The target is a DUF3558 domain-containing protein from Nonomuraea, or possibly one domain of it. Its binding site spans several strands, the neighbouring loops and a helical stretch, mixing nonpolar and charged side chains.

Target sequence: MTAAPQECELISASAIKIATGFKDYTAVGTKMKRGLFASCSVAEDLSAAGKLGLVIEVFDPSPNDPEDLENTKVFTGGTDLPARLGPGFTMRRKSSEGQTIASVYGWTPDYQRLLTIDIYRGAPGRDSLADATEFFRQLKPVLLDKPK

Starting binder, a helical miniprotein of 93 residues: MKKKKEKYRKIFMDDLNYYEKELKKRGITLTEEDKFLILLPVDSFFDILDSLEESFSDDDDDDEKILKKYKFDLKRQAYRLYAIVQYIIELNQ

Co-folded model of the target and the binder:
């Protein structure tokens, strides 16, 4: 049962539709040859602003010092991830279109790699921060903890 | 707020269309997905800018606090832009 359609070779189409509420979307993925950056971005329309729904990114090395991210957490009122998910936090922020962005940020224990999940707006009736945290939980072994 | 993002997105798309032509002369192809990826950090930067403007409007006089609140995401957008450019270069080598 490993042949189910996956966007960007990472996430199921059904999980995307549930979390974003999109019926139709385009998923655009990137991966550098050396594996230093990877992303999967899901949008209803690539040509229009405000149609983004989900962004998953991995940075290696992380562009931020732990102090930078701790300061952001404190001053935005962010919440630590459950301890089993490693160092990281969640927060809500806004797009310029006024959409709530549910964000999850988590690192490897040495702070070398950063995995970020952002859900823009989210499907009506969904807890997008819970959805983003579940994406993070599922992707952590593959994207963050990956031995290479 | 929304007008600013859309205005600059059009300006930058026009620039990308110009660069696409020049890059093609050098054997580099720029797809619609590539243009979307290049503009992704730009869109995010305007989201941050609107949040910054709102923070100053809330009469928060502590500039250091505002900087600490957004420094993380600003650094991330700079990295994203660099990484996306490098990715497009790698695809065309």
């Amino acid at each position: 049962m490993t042949a189910a359609p996956q966007e960007c070779e990472l996430i199921s189409a059904s999980a995307i539709k549930i979390a974003t509420g999109f019926k139709d979307y385009t998923a655009v993925g990137t991966k550098m040859k050396r594996g230093l950056f990877a992303s999967c971005s899901v949008a209803e329309d690539l040509s229009a602003a405000g149609k983004l729904g989900l962004v998953i990114e991995v940075f290696d090395p992380s562009p931020n010092d732990p102090e930078d991210l701790e300061n952001t957490k404190v001053f935005t009122g962010g919440t630590d991830l459950p301890a089993r998910l490693g160092p990281g936090f969640t927060m809500r922020r806004k797009s310029s279109e006024g959409q709530t962005i549910a964000s999850v940020y988590g690192w490897t224990p040495d702070y070398q790699r950063l995995l970020t999940i952002d859900i823009y707006r989210g499907a009506p009736g969904r807890d997008s921060l819970a959805d983003a945290t579940e994406f993070f939980r599922q992707l952590k072994p593959v994207l963050l903890d990956k031995p290479k | 707020m929304k007008k600013k993002k859309e205005k600059y997105r059009k300006i930058f798309m026009d620039d990308l269309n110009y660069y696409e032509k020049e890059l093609k002369k050098r054997g580099i192809t720029l797809t619609e997905e590539d243009k979307f990826l290049i503009l992704l950090p730009v869109d995010s930067f305007f989201d941050i800018l609107d949040s910054l403007e709102e923070s100053f409007s809330d009469d928060d006089d502590d500039d250091e606090k505002i900087l600490k609140k957004y420094k993380f995401d600003l650094k991330r957008q700079a990295y994203r832009l660099y990484a996306i450019v490098q990715y497009i270069i790698e695809l065309n080598q």

Every structure and outcome here is a computed prediction, untested by experiment. Substitutions are always in the binder, and each design is compared with the parent, the best design so far.

Is it harmful or helpful to put phenylalanine in place of Leu37, alanine in place of Leu40, glutamate in place of Ile48 and glutamine in place of Arg76? Helpful, by prediction, and this design becomes the parent. The pose shifts. On the second helix, Phe37 reaches beyond target Val28 to Ser41, Ala43, Leu46 and Leu52, a largely nonpolar patch suited to a ring. Ala40 still touches target Leu52, and Glu48 gains a salt bridge to target Arg93. On the third helix, Gln76 trades arginine's salt bridges, and its proximity to the like-charged target Arg93, for hydrogen bonds to target Asn64 and Tyr105. Any of these may contribute.

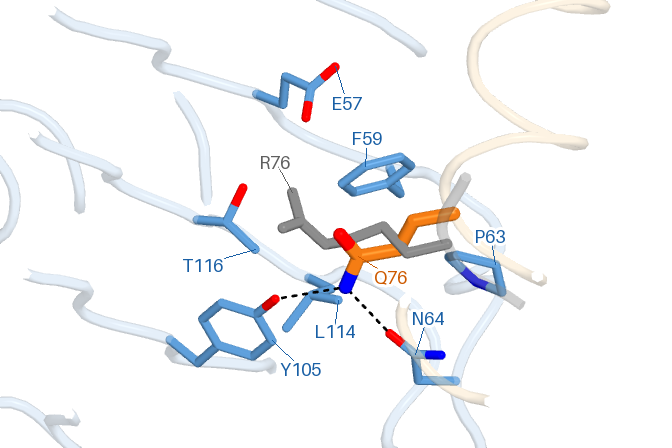
Glutamine in place of Arg76 near target Glu57, Asn64 and Tyr105, with the old side chain gray, the new orange and target residues blue. The close-ups each come from a single predicted structure, whose polar contacts are dashed; the text goes by what most predictions agree on, which may be fewer bonds.

Any binding penalty from proline in place of Asp47? Yes, a large predicted one. Aspartate hydrogen-bonds to target Ser96, which proline merely touches. Proline also lacks a backbone NH, so it may distort the second helix.

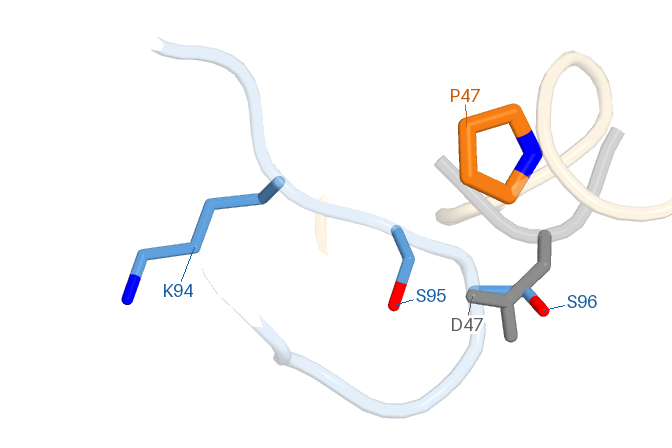
Proline in place of Asp47, beside target Lys94, Ser95 and Ser96.

Does binding go up, go down or stay flat with serine in place of Glu33, aspartate in place of Glu48, tyrosine in place of Lys75 and alanine in place of Gln76? Sharply down, in a prediction that finds no reliable pose. The parent's Lys75 pairs with target Asp65 and Asp68, and Gln76 makes side-chain hydrogen bonds. Their replacements cannot do those jobs, while positions 33 and 48 lose reach.

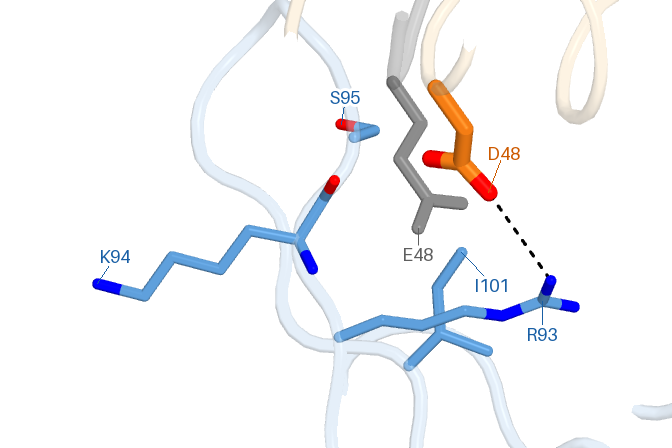
Aspartate in place of Glu48, near target Arg93 and Ile101.

Do we get a stronger or a weaker binder with leucine in place of Ala40, glutamine in place of Lys69, tryptophan in place of Tyr87 and asparagine in place of Glu90? A far weaker one is predicted, with no trustworthy placement. Extra bulk might crowd target Leu52 at position 40, or target Thr30 and Lys31 at position 87.

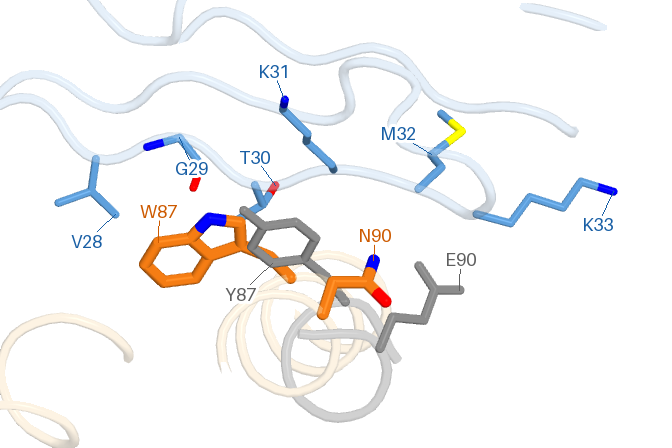
Tryptophan in place of Tyr87 and asparagine in place of Glu90, along target residues Val28 to Lys33.

Is it harmful or helpful to have glycine in place of Asp47, glutamate in place of Lys69, tyrosine in place of Phe72 and threonine in place of Gln76? Very harmful, apparently: the model cannot dock it confidently. Glycine may loosen the helix, and threonine may fall short of glutamine's partners, target Asn64 and Tyr105.

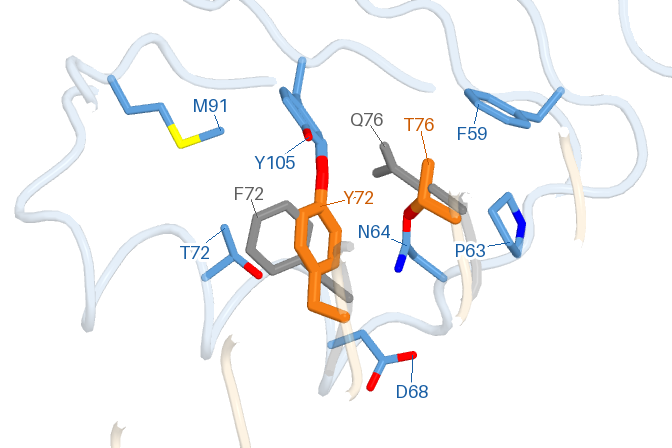
Tyrosine in place of Phe72 and threonine in place of Gln76, near target Asn64, Thr72 and Tyr105.

Is there a penalty for phenylalanine in place of Tyr70, serine in place of Ala83, valine in place of Tyr87 and aspartate in place of Glu90? Yes, a heavy one, as computed. The binder shifts, and positions 70, 83 and 90 leave target Phe75, Phe37 and Lys33, respectively. Val87 keeps target Thr30 but loses Lys31. New contacts around target Ala38 and Arg34 seem not to compensate.

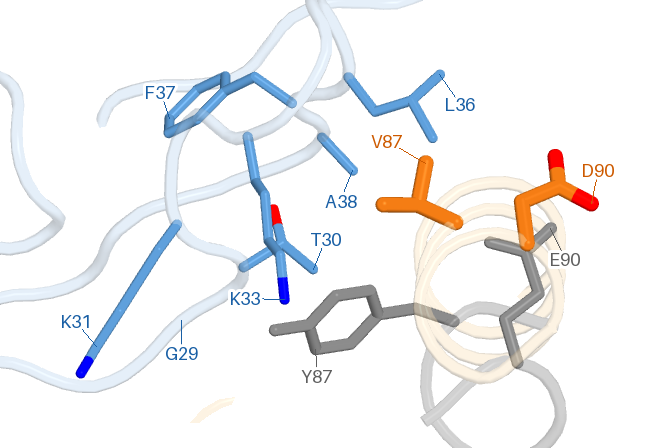
Valine in place of Tyr87 and aspartate in place of Glu90, near target Thr30, Lys33 and Ala38.

Up, down or flat for valine in place of Phe37, glycine in place of Ala83 and phenylalanine in place of Glu90? Predicted binding is far down, and the pose is uncertain. Valine probably underfills the patch around target Val28 and Leu52, while position 90 loses its negative charge beside target Lys33.

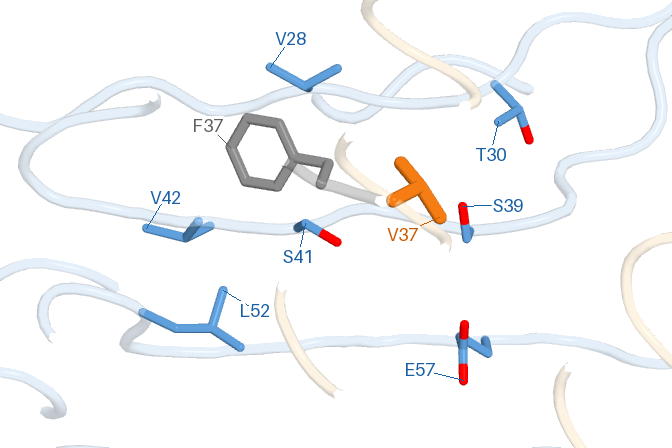
Valine in place of Phe37, near target Val28, Ser41 and Leu52.

Which describes a design with tyrosine in place of Glu33, valine in place of Phe37, tryptophan in place of Leu52 and valine in place of Tyr79: stronger or weaker? Weaker, the model says. Val37 retains only target Val28, and Val79 loses target Phe37, Pro61 and a hydrogen bond to the backbone of Asp60. Tyr33 adds target Thr26 and Trp52 stays on target Phe75, but the lost rings plausibly matter more.

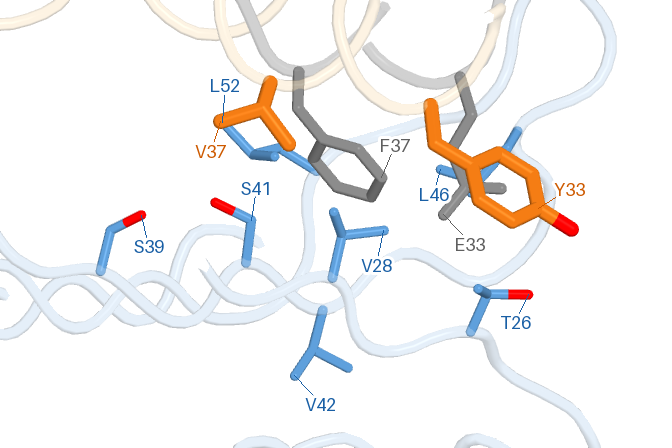
Valine in place of Phe37 and tyrosine in place of Glu33, near target Thr26, Val28 and Leu46.

Harmful or helpful: methionine in place of Phe36, glutamine in place of both Asp47 and Tyr70, and methionine in place of Glu90? Very harmful, by prediction, with no convincing complex. The parent's Phe36 lies against target Ala43, Leu46 and Gly50, where a flexible chain may sit less well than a flat ring, though the other substitutions could equally be responsible.

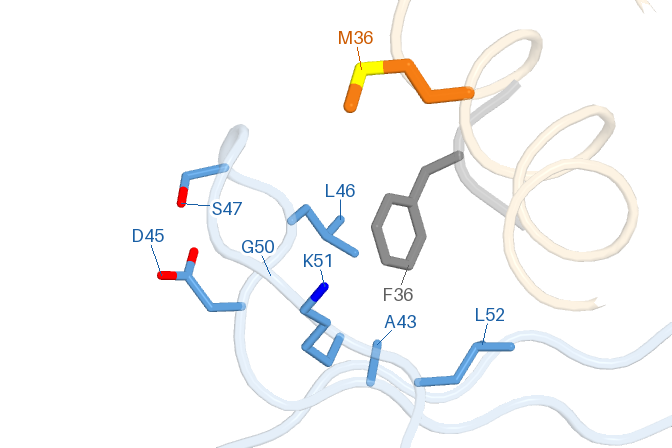
Methionine in place of Phe36, laid onto the parent's pose near target Ala43, Leu46 and Gly50.

Any penalty from glutamine in place of Glu33, histidine in place of Ala40, glutamate in place of Tyr70 and valine in place of Gln86? Yes, a severe predicted one, again without a dependable pose. Histidine brings polar bulk toward target Leu52, and glutamate puts a charge where tyrosine meets target Phe75. Either could be a poor match.

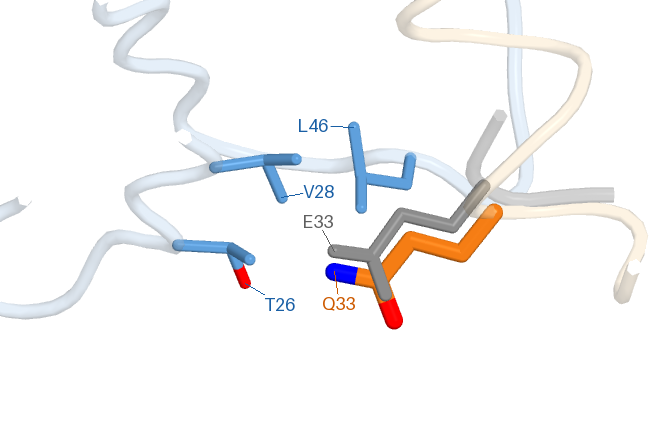
Glutamine in place of Glu33, beside target Thr26, Val28 and Leu46.

Is binding up, down or flat with valine in place of Tyr70, arginine in place of Lys71, phenylalanine in place of Tyr79 and arginine in place of Tyr87? Down, as modelled. Without its hydroxyl, Phe79 keeps target Phe59, Pro61 and Pro63 but loses Phe37 and the hydrogen bond to Asp60. Val70 and Arg71 hold no lasting contact, and Arg87 leaves target Lys31, so the cost may be spread out.

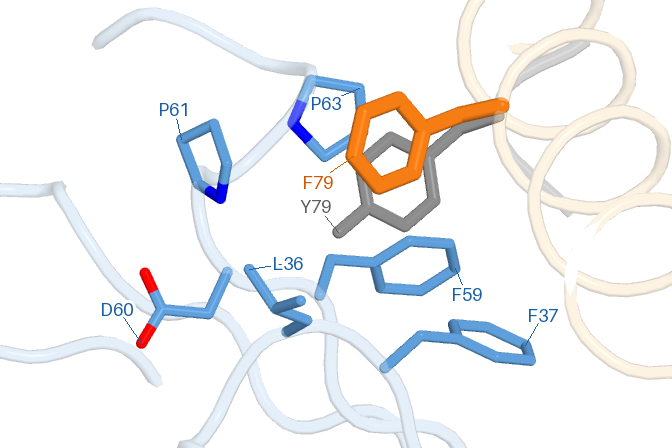
Phenylalanine in place of Tyr79, near target Phe59, Asp60, Pro61 and Pro63.

Does leucine in place of Lys69 make a stronger binder or a weaker one? A stronger one is predicted, and it becomes the parent. Both side chains lie against target Phe75, but leucine offers that ring an uncharged, nonpolar surface, which probably suits it better. The gain comes even though binder Tyr70 lets go of the same ring.

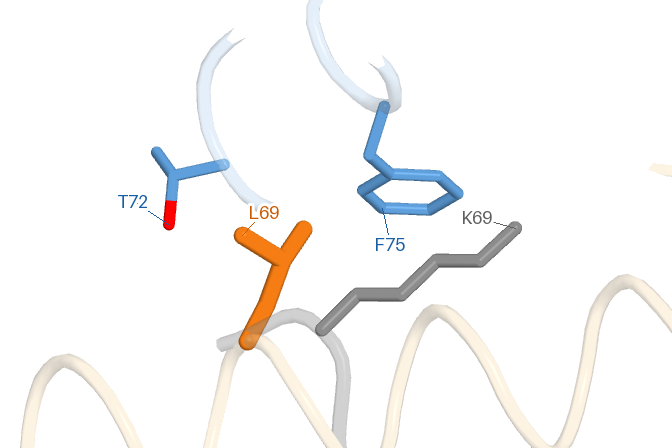
Leucine in place of Lys69, beside target Thr72 and Phe75.

Do aspartate in place of Asn17, isoleucine in place of Ser44 and threonine in place of Phe72 harm or help? They help, according to the model, and are carried forward. Ile44 extends serine's contact with target Tyr120 to Ala49 and Leu52, a nonpolar match. Binder Thr72 gives up some of the ring's packing but adds hydrogen bonds to target Thr72 and the backbone of target Asp68. Asp17 stays off the interface. Binder Asp47 loses its hydrogen bonds here, suggesting that proline's earlier cost involved more than those bonds.

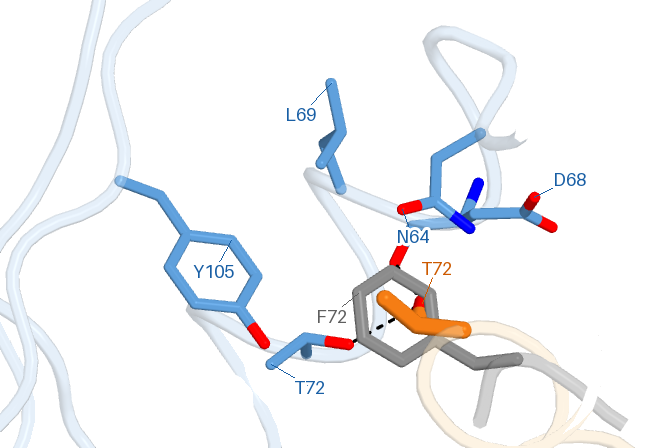
Threonine in place of Phe72, near target Asn64, Asp68, Thr72 and Tyr105.

Any penalty from glycine in place of Ala83? None is predicted, and no bonus either, so the parent stands. Removing the methyl group leaves only a glancing contact with target Phe37, so that packing seems to contribute little.

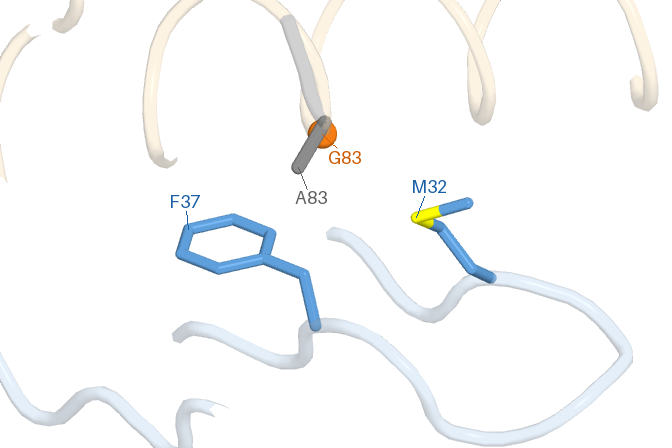
Glycine in place of Ala83, beside target Met32 and Phe37.

Up, down or flat with isoleucine in place of Glu48, lysine in place of Asp62, glycine in place of Ala83 and serine in place of Tyr87? Up, by prediction, giving a new parent. Ile48, the starting residue restored, has no salt bridge but rests against target Arg93 and Ile101. Ser87 keeps target Lys31 while releasing Thr30, Lys62 has no steady partner, and binder Asp47 regains its bonds to target Ser96. Gly83 is neutral on its own, so the gain probably involves the others.

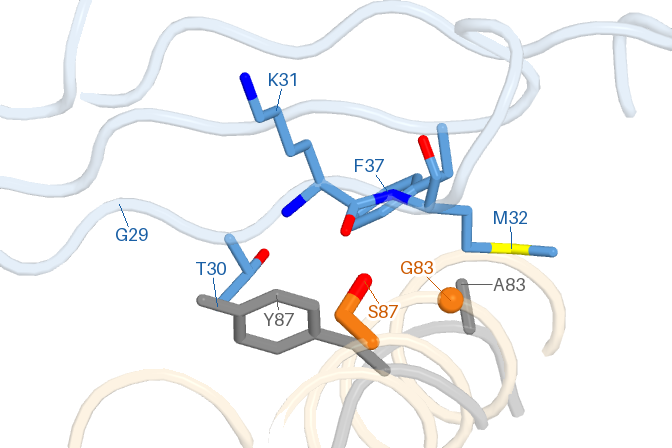
Serine in place of Tyr87 and glycine in place of Ala83, near target Thr30, Lys31, Met32 and Phe37.

Is the binder stronger or weaker with lysine in place of Asp17, leucine in place of Ala40, serine in place of Ile44 and tyrosine in place of Ser87? Much weaker, as computed. The pose moves: Ser44 loses isoleucine's contacts, Leu40 loses target Ala49, and Tyr87 only grazes target Gly29. Binder Phe37 slips off target Ser41 and Val42, suggesting that the second helix no longer seats as well.

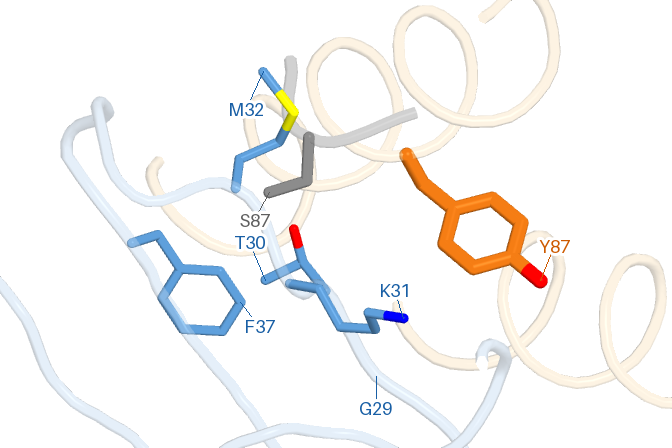
Tyrosine in place of Ser87, near target Gly29, Thr30 and Lys31.

Is it harmful or helpful to put alanine in place of Phe37, arginine in place of Lys71 and aspartate in place of Glu90? Very harmful, the prediction says. The binder shifts, with Ala37 just brushing target Val28 and Thr30. Arg71 preserves the salt bridge to target Asp68, but the shorter Asp90 loses target Met32 and Lys33. Lost contact at positions 37 and 90 is the likeliest explanation.

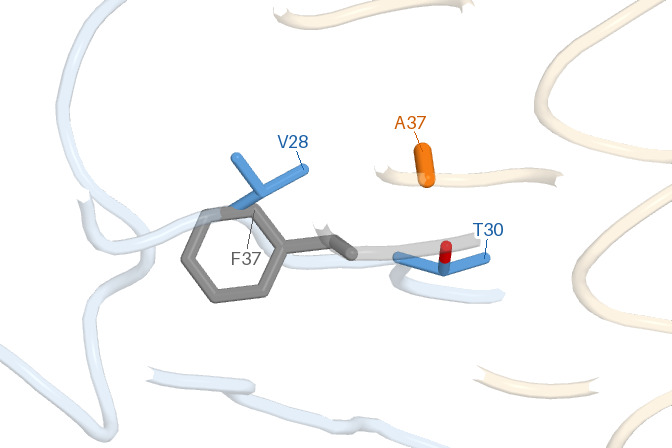
Alanine in place of Phe37 near target Val28 and Thr30, with the parent laid onto the new pose.

The best design is therefore the parent that acquires Ser87. Its modelled interface is confident, and it is predicted to bind far better than the start. It differs by Asp17, Phe37, Ala40, Ile44, Lys62, Leu69, Thr72, Gln76, Gly83 and Ser87.

Final sequence: MKKKKEKYRKIFMDDLDYYEKELKKRGITLTEEDKFFILAPVDIFFDILDSLEESFSDDDDKDEKILKLYKTDLKQQAYRLYGIVQSIIELNQ

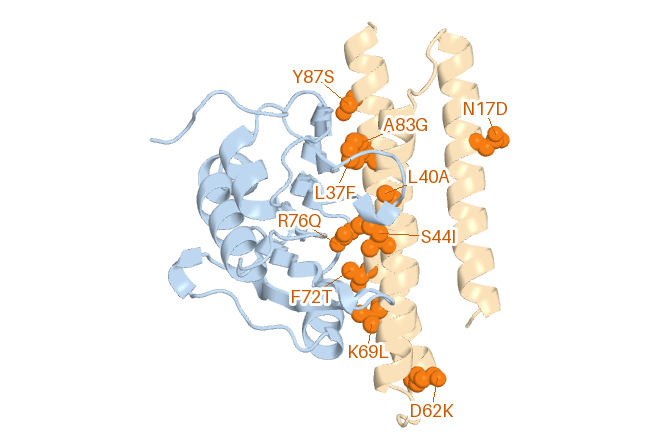
The final complex, with the target pale blue, the binder pale orange and side chains that differ from the start as orange spheres.

What does this target want? On the binder's second helix, the predictions favor aromatic Phe36 and Phe37, small Ala40 and nonpolar Ile44, together covering target Val28, Ala43, Leu46, Ala49 and Leu52, with Asp47 beside target Ser96. On the third helix, they favor nonpolar Leu69 against target Phe75, hydrogen-bonding Thr72 and Gln76 around target Asn64, and positive Lys71 and Lys75 facing target Asp68. Tyr79 covers target Phe59 and the nearby prolines, and Glu90 reaches target Met32 and Lys33.

The predictions argue against proline at 47, a smaller residue at 37, bulk at 40, and replacing Tyr79 or Glu90. Only the proline penalty, the Leu69 gain and the neutrality of Gly83 are isolated; the rest is inferred from substitutions made together.